The target was a Knr4/Smi1-like domain-containing protein from the Rhizobium/Agrobacterium group.

Target sequence: MLGRLRHGYQLPGASLSEIEACEASISIILPEDYKAFLRISNGFNDEVGQGYLVLWSVAELAKADGYELFEFQVDRFLIGSNGGPTAYGIIGGSYISIPFVFAGAWSDEVRVLGRTFDEFTRAVEAGEGS

Starting nanobody, numbered sequentially along its chain: DVQLQESGGGLVQAGGSLRLSCAASGSTLSNFVVGWWRQAPGKEREFVARIFRSGSTYLADSVKGRFTISIDSAENTLALQMNRLKPEDTAVYYCFAERYGLYWGQGTQVTVSS

A model of the two together, with the target as the first chain:
């Protein structure tokens, strides 16, 4: 577990079968570093330095399309939020933030936060993408 | 995991006030980030306000100074106090709760007449 996340609320890790079921349900292969985190903690919800990080559990990630959120696509999907007006997601293997202002469509206001889970969570800790 | 039901919407004149409530069942709201979004006809959903698990609040610029968000832990309800209402505040107001997923209420209509 990255040090910046160890003191937040943690869940038991997701099993390999739960992660595979999620990937099958959304027809997407999750990044290996993100899956490594999910094996340790099946989600996250707490303050991280200057930011706030919600990461959805694998079961809830599979349901995100049904929340009138952004429509999942092969190269882009949401993984969580800042608990408010900002969504976090993955586009083309990069971790991003995007305004959480409408369902079913992606906006031009995408901000890249990092190419790895470590870079992404460091950006959130610094208050970027909030 | 949590079911949410809004109430308190209605018709009010500009300059007036309303208090929305969101009753939660199935889980304790203090374990969630909770808040309100709104959607006017033909427009995108708009973030209104939230309370973090720490109790810290954040309100959208368009409602700062006019709206107050709070939780009643004893009643397991979320409230939105809306003062100095404007016609632009007319919308369906949705309660939300977020922990490791998102949960929404069905919405309550607020109509502000000029």
């Amino acid at each position: 577990m990255l040090g910046r996340l160890r003191h937040g609320y943690q869940l038991p890790g997701a099993s390999l079968s739960e992660i595979e079921a999620c990937e099958a349900s959304i027809s997407i292969i999750l990044p290996e570093d993100y899956k490594a985190f999910l094996r340790i903690s099946n989600g996250f919800n707490d303050e991280v330095g200057q930011g706030y990080l919600v990461l959805w559990s694998v079961a809830e990630l599979a349901k995100a399309d049904g929340y009138e959120l952004f429509e999942f696509q092969v190269d882009r999907f949401l993984i969580g939020s800042n608990g408010g007006p900002t969504a976090y997601g993955i586009i083309g293997g990069s971790y991003i933030s995007i305004p959480f202002v409408f369902a079913g469509a992606w906006s031009d206001e995408v901000r890249v936060l990092g190419r790895t889970f470590d870079e992404f969570t460091r950006a959130v800790e610094a208050g970027e993408g909030s | 995991d949590v079911q949410l039901q809004e109430s308190g919407g209605g018709l009010v004149q500009a300059g007036g006030s309303l208090r929305l409530s969101c009753a939660a069942s199935g889980s304790t709201l203090s374990n969630f980030v909770v808040g309100w979004w709104r959607q006017a006809p033909g427009k995108e959903r708009e973030f209104v306000a939230r309370i973090f698990r720490s109790g810290s609040t954040y309100l959208a610029d368009s409602v700062k100074g006019r709206f107050t968000i709070s939780i009643d832990s004893a009643e397991n309800t979320l409230a939105l106090q809306m003062n100095r209402l404007k016609p632009e505040d007319t919308a369906v107001y949705y309660c939300f709760a977020e922990r490791y997923g998102l949960y929404w209420g069905q919405g309550t209509q607020v109509t502000v007449s000029s």

None of these binders was made or tested; their structures and binding effects alike are predictions.

## R53L in CDR2

With R53L, the binder was predicted to bind about as tightly as the starting design. R53 had rested against target Y9 and hydrogen-bonded to the backbone of target N45, whereas leucine only grazed target N45 and Y52. Elsewhere, binder L102 exchanged packing on target W56 for a backbone hydrogen bond to target Y67, possibly offsetting the loss. The starting design was retained.

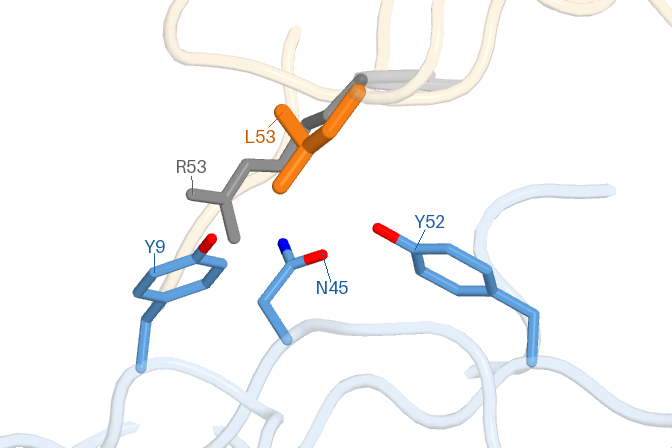
R53L beside target Y9, N45 and Y52, with the old side chain in gray, the new one in orange and target residues in blue. Throughout, dashed lines are the polar contacts of just the one model drawn; the discussion ignores those that don't recur across predictions.

## L102I in CDR3

According to the structural model, L102I left binding essentially unaffected. Leucine had lain against target W56, L69 and F100, and its β-branched isomer kept only the contact with F100. Partial coverage of this hydrophobic patch therefore seemed sufficient. The replacement was not carried forward.

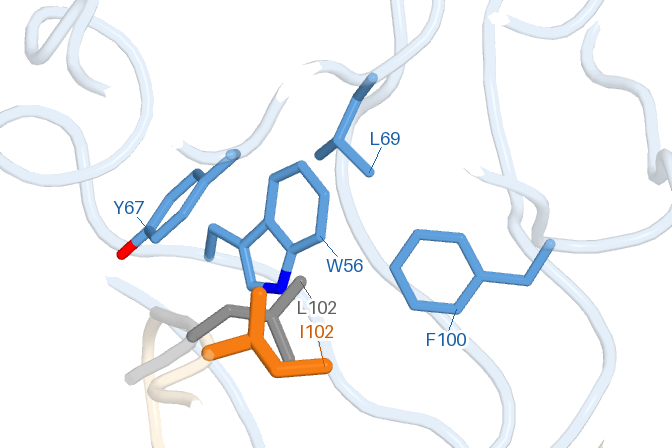
L102I with target W56, Y67, L69 and F100.

## F96M in CDR3

With F96M in place, the binder was predicted to match the starting design. Phenylalanine had only brushed target G83, and methionine made no lasting contact, suggesting that this position contributed little directly. Binder R53 also lost its packing on target Y9, without evident cost. F96 was retained.

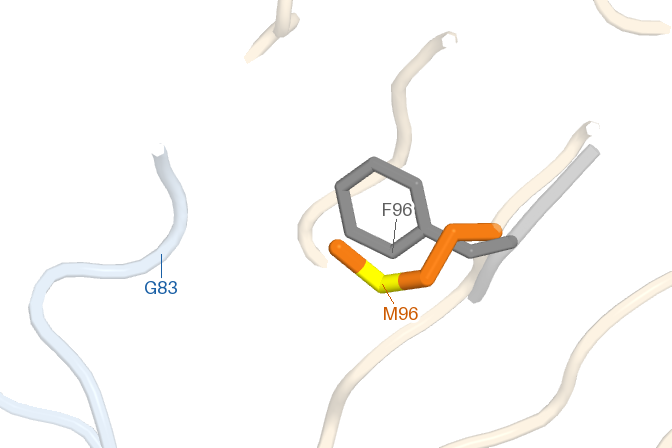
F96M near target G83.

## F52Y in CDR2

Predicted binding improved after F52Y. The binder's ring still lay against target Y52 and now also met target E47, while binder L102 lost contact with target W56. Tyrosine adds a polar hydroxyl to the ring, which plausibly suited a site with both aromatic and acidic neighbours. This variant became the best design so far.

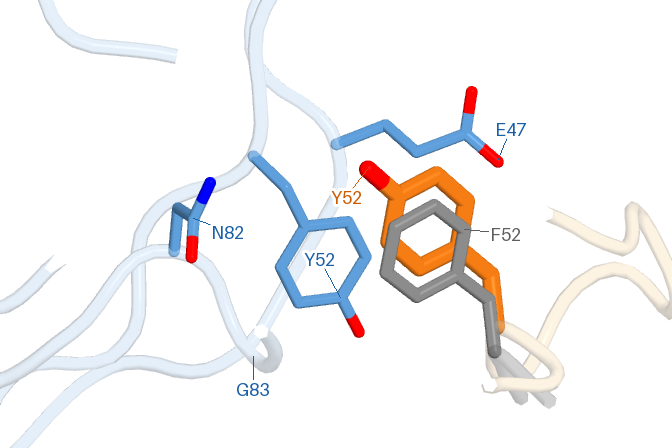
F52Y with target E47, Y52, N82 and G83.

## Y52K in CDR2

When Y52K was introduced into the best design so far, modelled binding weakened. Lysine kept the contact with target Y52 but, despite its complementary charge, not that with target E47. Binder W37 also lost its packing on target F102, and binder R53 its salt bridge with target D46. A ring apparently served better here than a flexible cation, and tyrosine stayed.

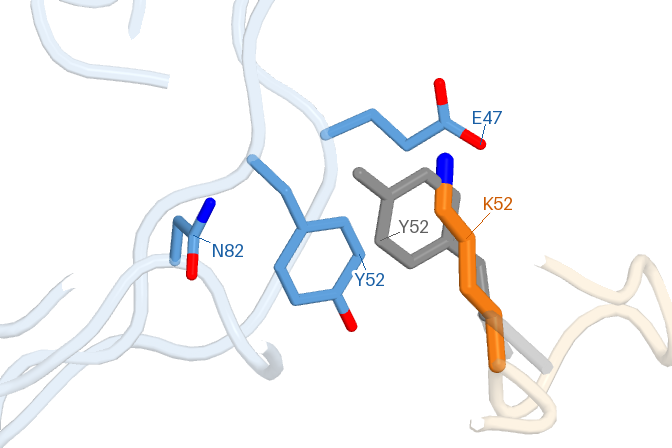
Y52K with target E47, Y52 and N82.

## Y100R in CDR3

With Y100R, the binder was predicted to bind far less tightly than the best design so far. Tyrosine had nestled against target Q10, L11, G43 and F44. Arginine preserved the main-chain hydrogen bond with target S57 but packed only on L11 and S57. A slender, charged side chain probably could not cover this surface as the ring had, and the variant was discarded.

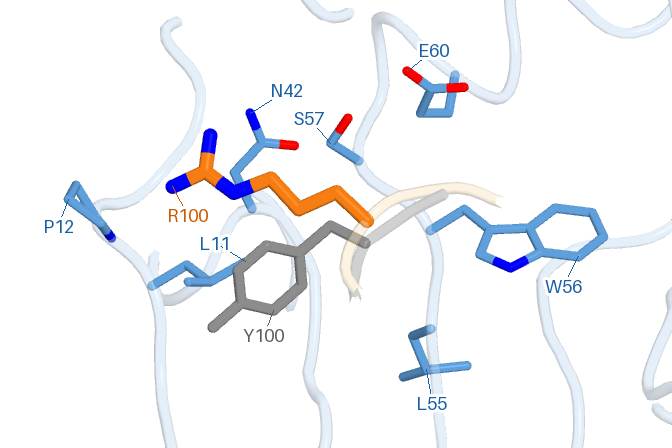
Y100R with target L11, P12, N42, L55, W56, S57 and E60.

## L102M in CDR3

In the structural model, L102M made little difference to binding. Leucine in the best design so far packed only on target F100; methionine also reached target W56 and Y67, and its backbone hydrogen-bonded to Y67. The contacts did not explain why this broader engagement brought no benefit. Leucine was kept.

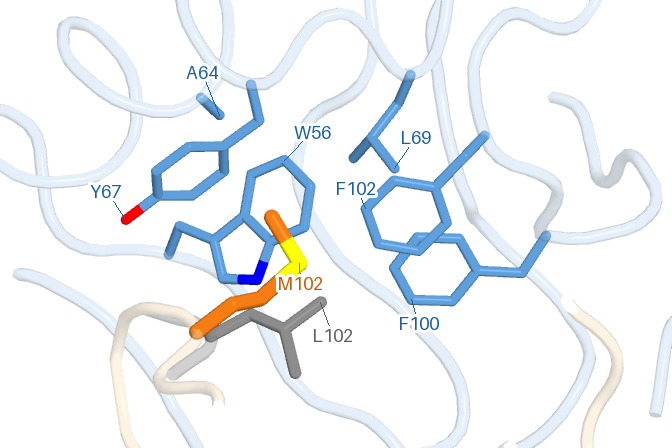
L102M among target W56, A64, Y67, L69, F100 and F102.

## E98D in CDR3

With E98D in place, the binder was predicted to fall far short of the best design so far. Aspartate retained the hydrogen bonds to target W56 and S81, and the backbone bond to target N45, but lost glutamate's packing on target V54. Since the charge was unchanged, the missing methylene was the likely cause, removing nonpolar contact and perhaps straining the remaining bonds. E98 was retained.

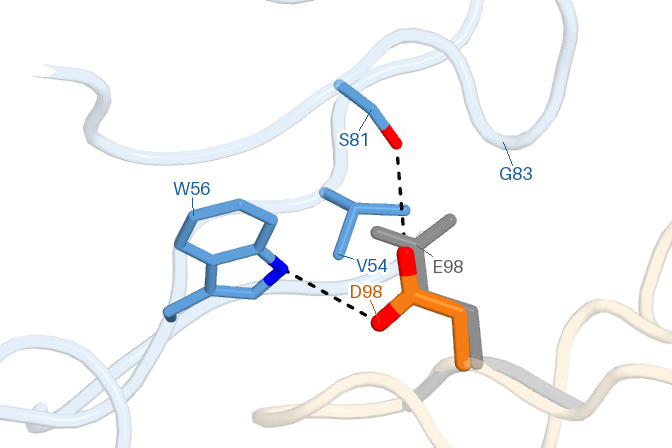
E98D with target V54, W56, S81 and G83.

## V33M in CDR1

Computed binding dropped sharply after V33M. Methionine kept valine's contacts with target Y52 and G83 and added target V54. However, binder Y52, R53 and Y103 lost their respective interactions with target E47, D46 and E60. The longer side chain may have overfilled a small space and displaced the other loops, so valine stayed.

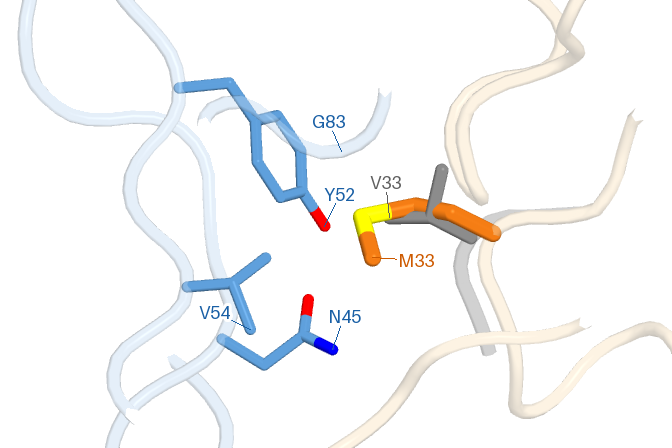
V33M with target N45, Y52, V54 and G83.

## R50D in CDR2

When R50D was introduced into the best design so far, predicted binding was essentially unchanged. Arginine in that design merely skirted the target loop from N82 to P85, and aspartate likewise only grazed G83 and G84. Binder Y52 shifted its packing from target E47 to G83. Tolerance of the reversal suggested that charge mattered little beside this neutral loop. The replacement was not adopted.

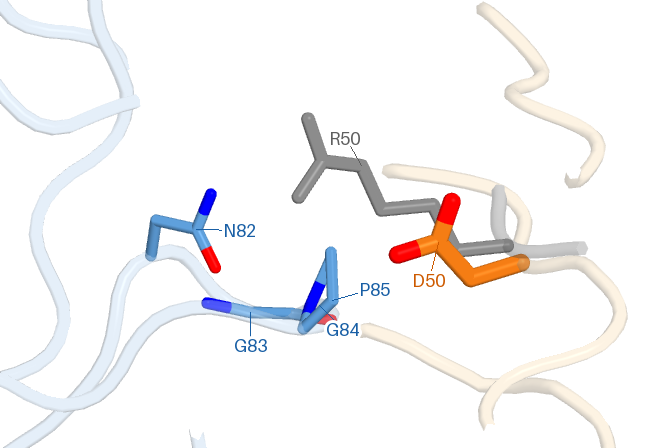
R50D beside target N82, G83, G84 and P85.

## G101P in CDR3

With G101P, the binder was expected to bind far less tightly. Glycine had lightly touched target W56 and E60, but the variant could not be placed reliably on the target, leaving its contacts unknown. Proline restricts the backbone and removes an amide hydrogen, either of which might have distorted CDR3. Glycine was kept.

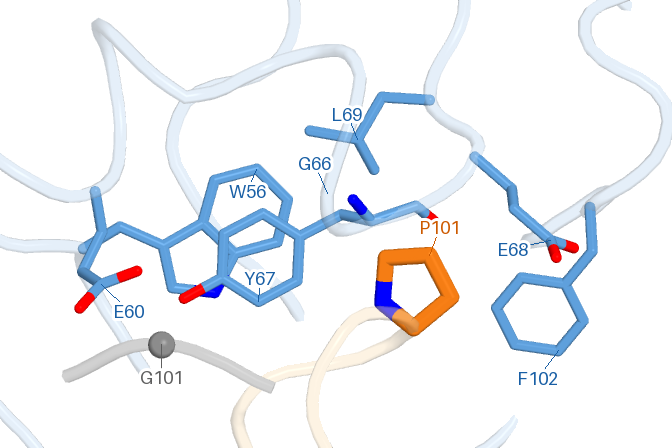
G101P laid onto the earlier design's pose, with target W56, E60, G66, Y67, E68, L69 and F102.

## L102S in CDR3

According to the structural model, L102S decreased binding. Serine gave up leucine's packing on target F100, making only glancing contact there and at target Y67, and binder W37 lost contact with target F102. Given that isoleucine and methionine had been tolerated, the position seemed to need a sizeable nonpolar side chain more than a particular shape. The variant was set aside.

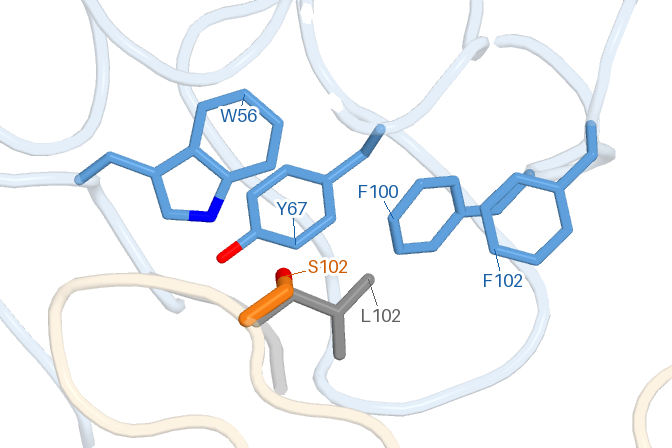
L102S with target W56, Y67, F100 and F102.

## V33H in CDR1

With V33H in place, the binder was predicted to underperform the best design so far by a wide margin. Histidine met target Y52 and G83 as valine had, but its surroundings rearranged. Binder R50 and Y52 gained contacts with target G83, and binder R53 with target N45, while binder W37, F47 and Y52 lost their respective packing on target P85, G84 and E47. As with methionine, extra bulk probably altered how the binder sat. V33 was retained.

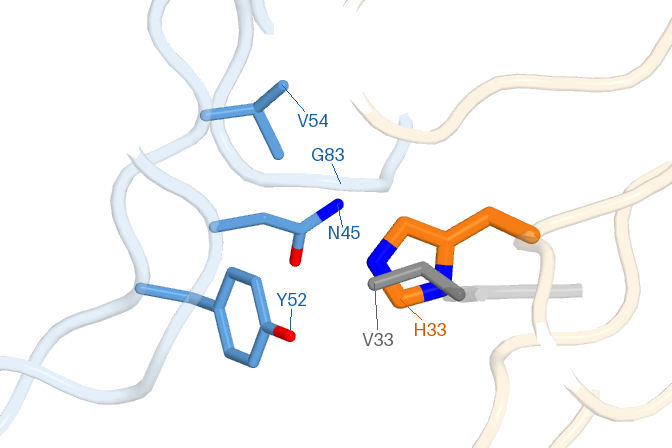
V33H with target N45, Y52, V54 and G83.

## G101M in CDR3

Modelled binding was greatly reduced after G101M. Where glycine had made only faint contact, methionine lay against E60 and K63 on a target helix. Binder R99 gained a hydrogen bond to target Y9, but binder Y103 lost its bond to E60. Together with the proline result, this suggested that the loop depended on glycine's small size or backbone freedom. The variant was discarded.

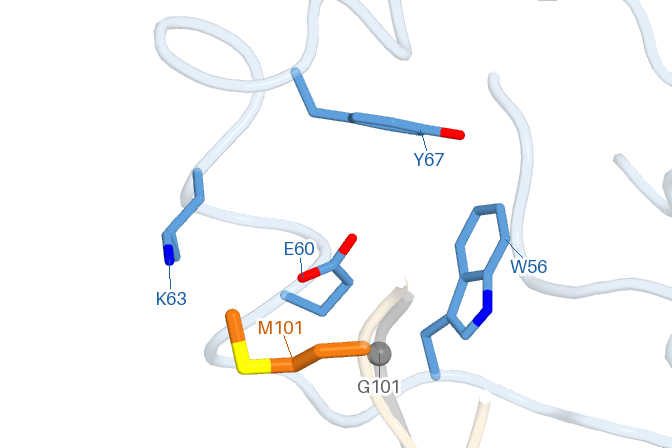
G101M with target W56, E60, K63 and Y67.

## R50T in CDR2

When R50T was introduced into the best design so far, predicted binding improved. In place of arginine's loose contacts, threonine hydrogen-bonded to the backbone of target G83. Binder Y52 left target E47 to pack on G83 and bond to the backbone of N82, while binder Y58 settled against target P85. A short hydroxyl-bearing side chain seemingly let CDR2 fit this target loop more closely. R50T was carried forward alongside F52Y.

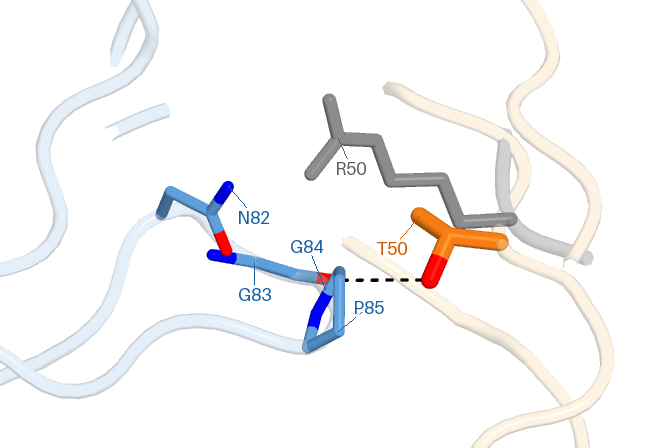
R50T beside target N82, G83, G84 and P85.

## Y100F in CDR3

With Y100F, the binder was predicted to bind more tightly than the best design so far. Phenylalanine kept the packing on target L11, G43, F44 and N45 and the main-chain bond with S57, and also reached target Y9 and Q10. Binder D1 gained a salt bridge with target K63, and binder N31 and L102 gained packing on target Y9 and Y67 respectively, although binder Y52 lost its bond to target N82. Removing the hydroxyl may have let the ring sit more snugly. This replacement was also adopted.

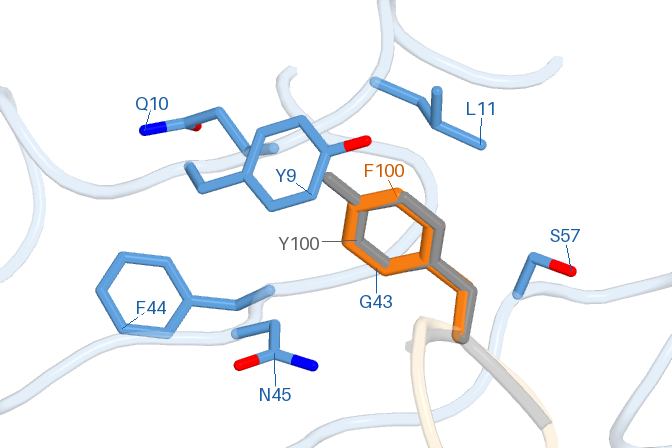
Y100F with target Y9, Q10, L11, G43, F44, N45 and S57.

## F100T in CDR3

In the structural model, F100T reduced binding. Threonine held the main-chain bond with target S57 and the packing on L11 and G43, but no longer reached target Y9, Q10, F44 or N45. Binder N31 and L102 lost their new contacts, though binder Y52 regained its bond to target N82. As with arginine, the backbone bond seemed unable to compensate for a missing ring. Phenylalanine was kept.

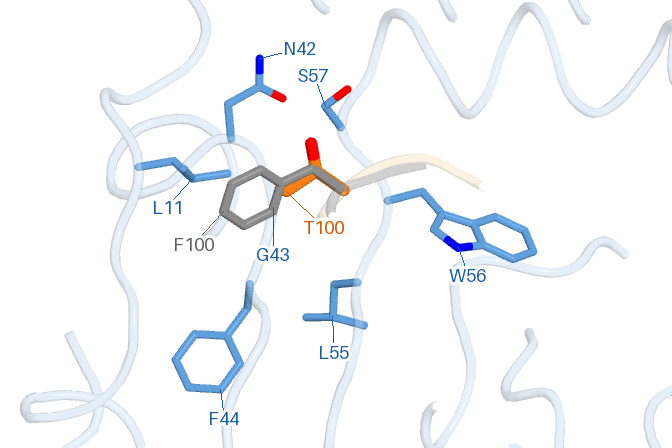
F100T with target L11, N42, G43, F44, L55, W56 and S57.

## The resulting design and the target's preferences

The best design overall combined R50T, F52Y and Y100F. It was predicted to bind far better than the starting nanobody, with a confidently modelled interface.

Final sequence: DVQLQESGGGLVQAGGSLRLSCAASGSTLSNFVVGWWRQAPGKEREFVATIYRSGSTYLADSVKGRFTISIDSAENTLALQMNRLKPEDTAVYYCFAERFGLYWGQGTQVTVSS

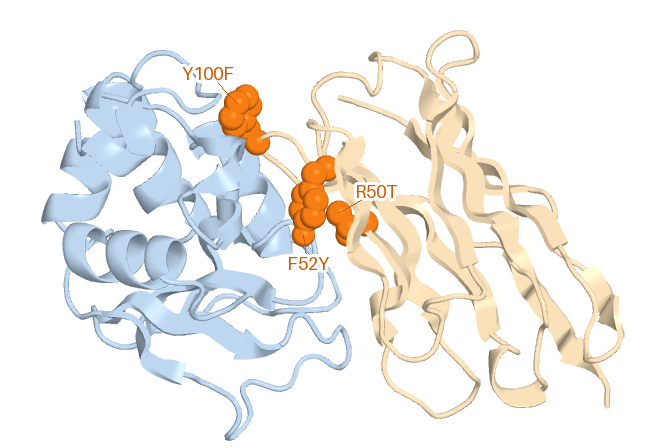
The final complex, with the target in pale blue, the binder in pale orange and the side chains that differ from the start as orange spheres.

The predictions favored an interface anchored by CDR3. Binder position 100 called for an aromatic ring, preferably phenylalanine, against target Y9 to L11 and G43 to N45. Position 98 favored glutamate, long enough to pack on target V54 while bonding to W56 and S81. Position 101 fared best as glycine, and position 102 accepted leucine, isoleucine or methionine against target F100.

Around target Y52 and the loop from N82 to P85, the predictions favored a compact valine at binder position 33, threonine at 50 and tyrosine at 52. Binder W37, F47 and Y58 also packed on that loop but were never varied, while positions 53 and 96 each tolerated the one replacement tried.

The predictions disfavored added bulk at binder positions 33 and 101, a shorter acid at 98, loss of the ring at 52 or 100, and a small polar residue at 102. Extra contacts at a replaced residue did not by themselves improve predicted binding, which appeared to depend on how well the surrounding interface accommodated the new side chain.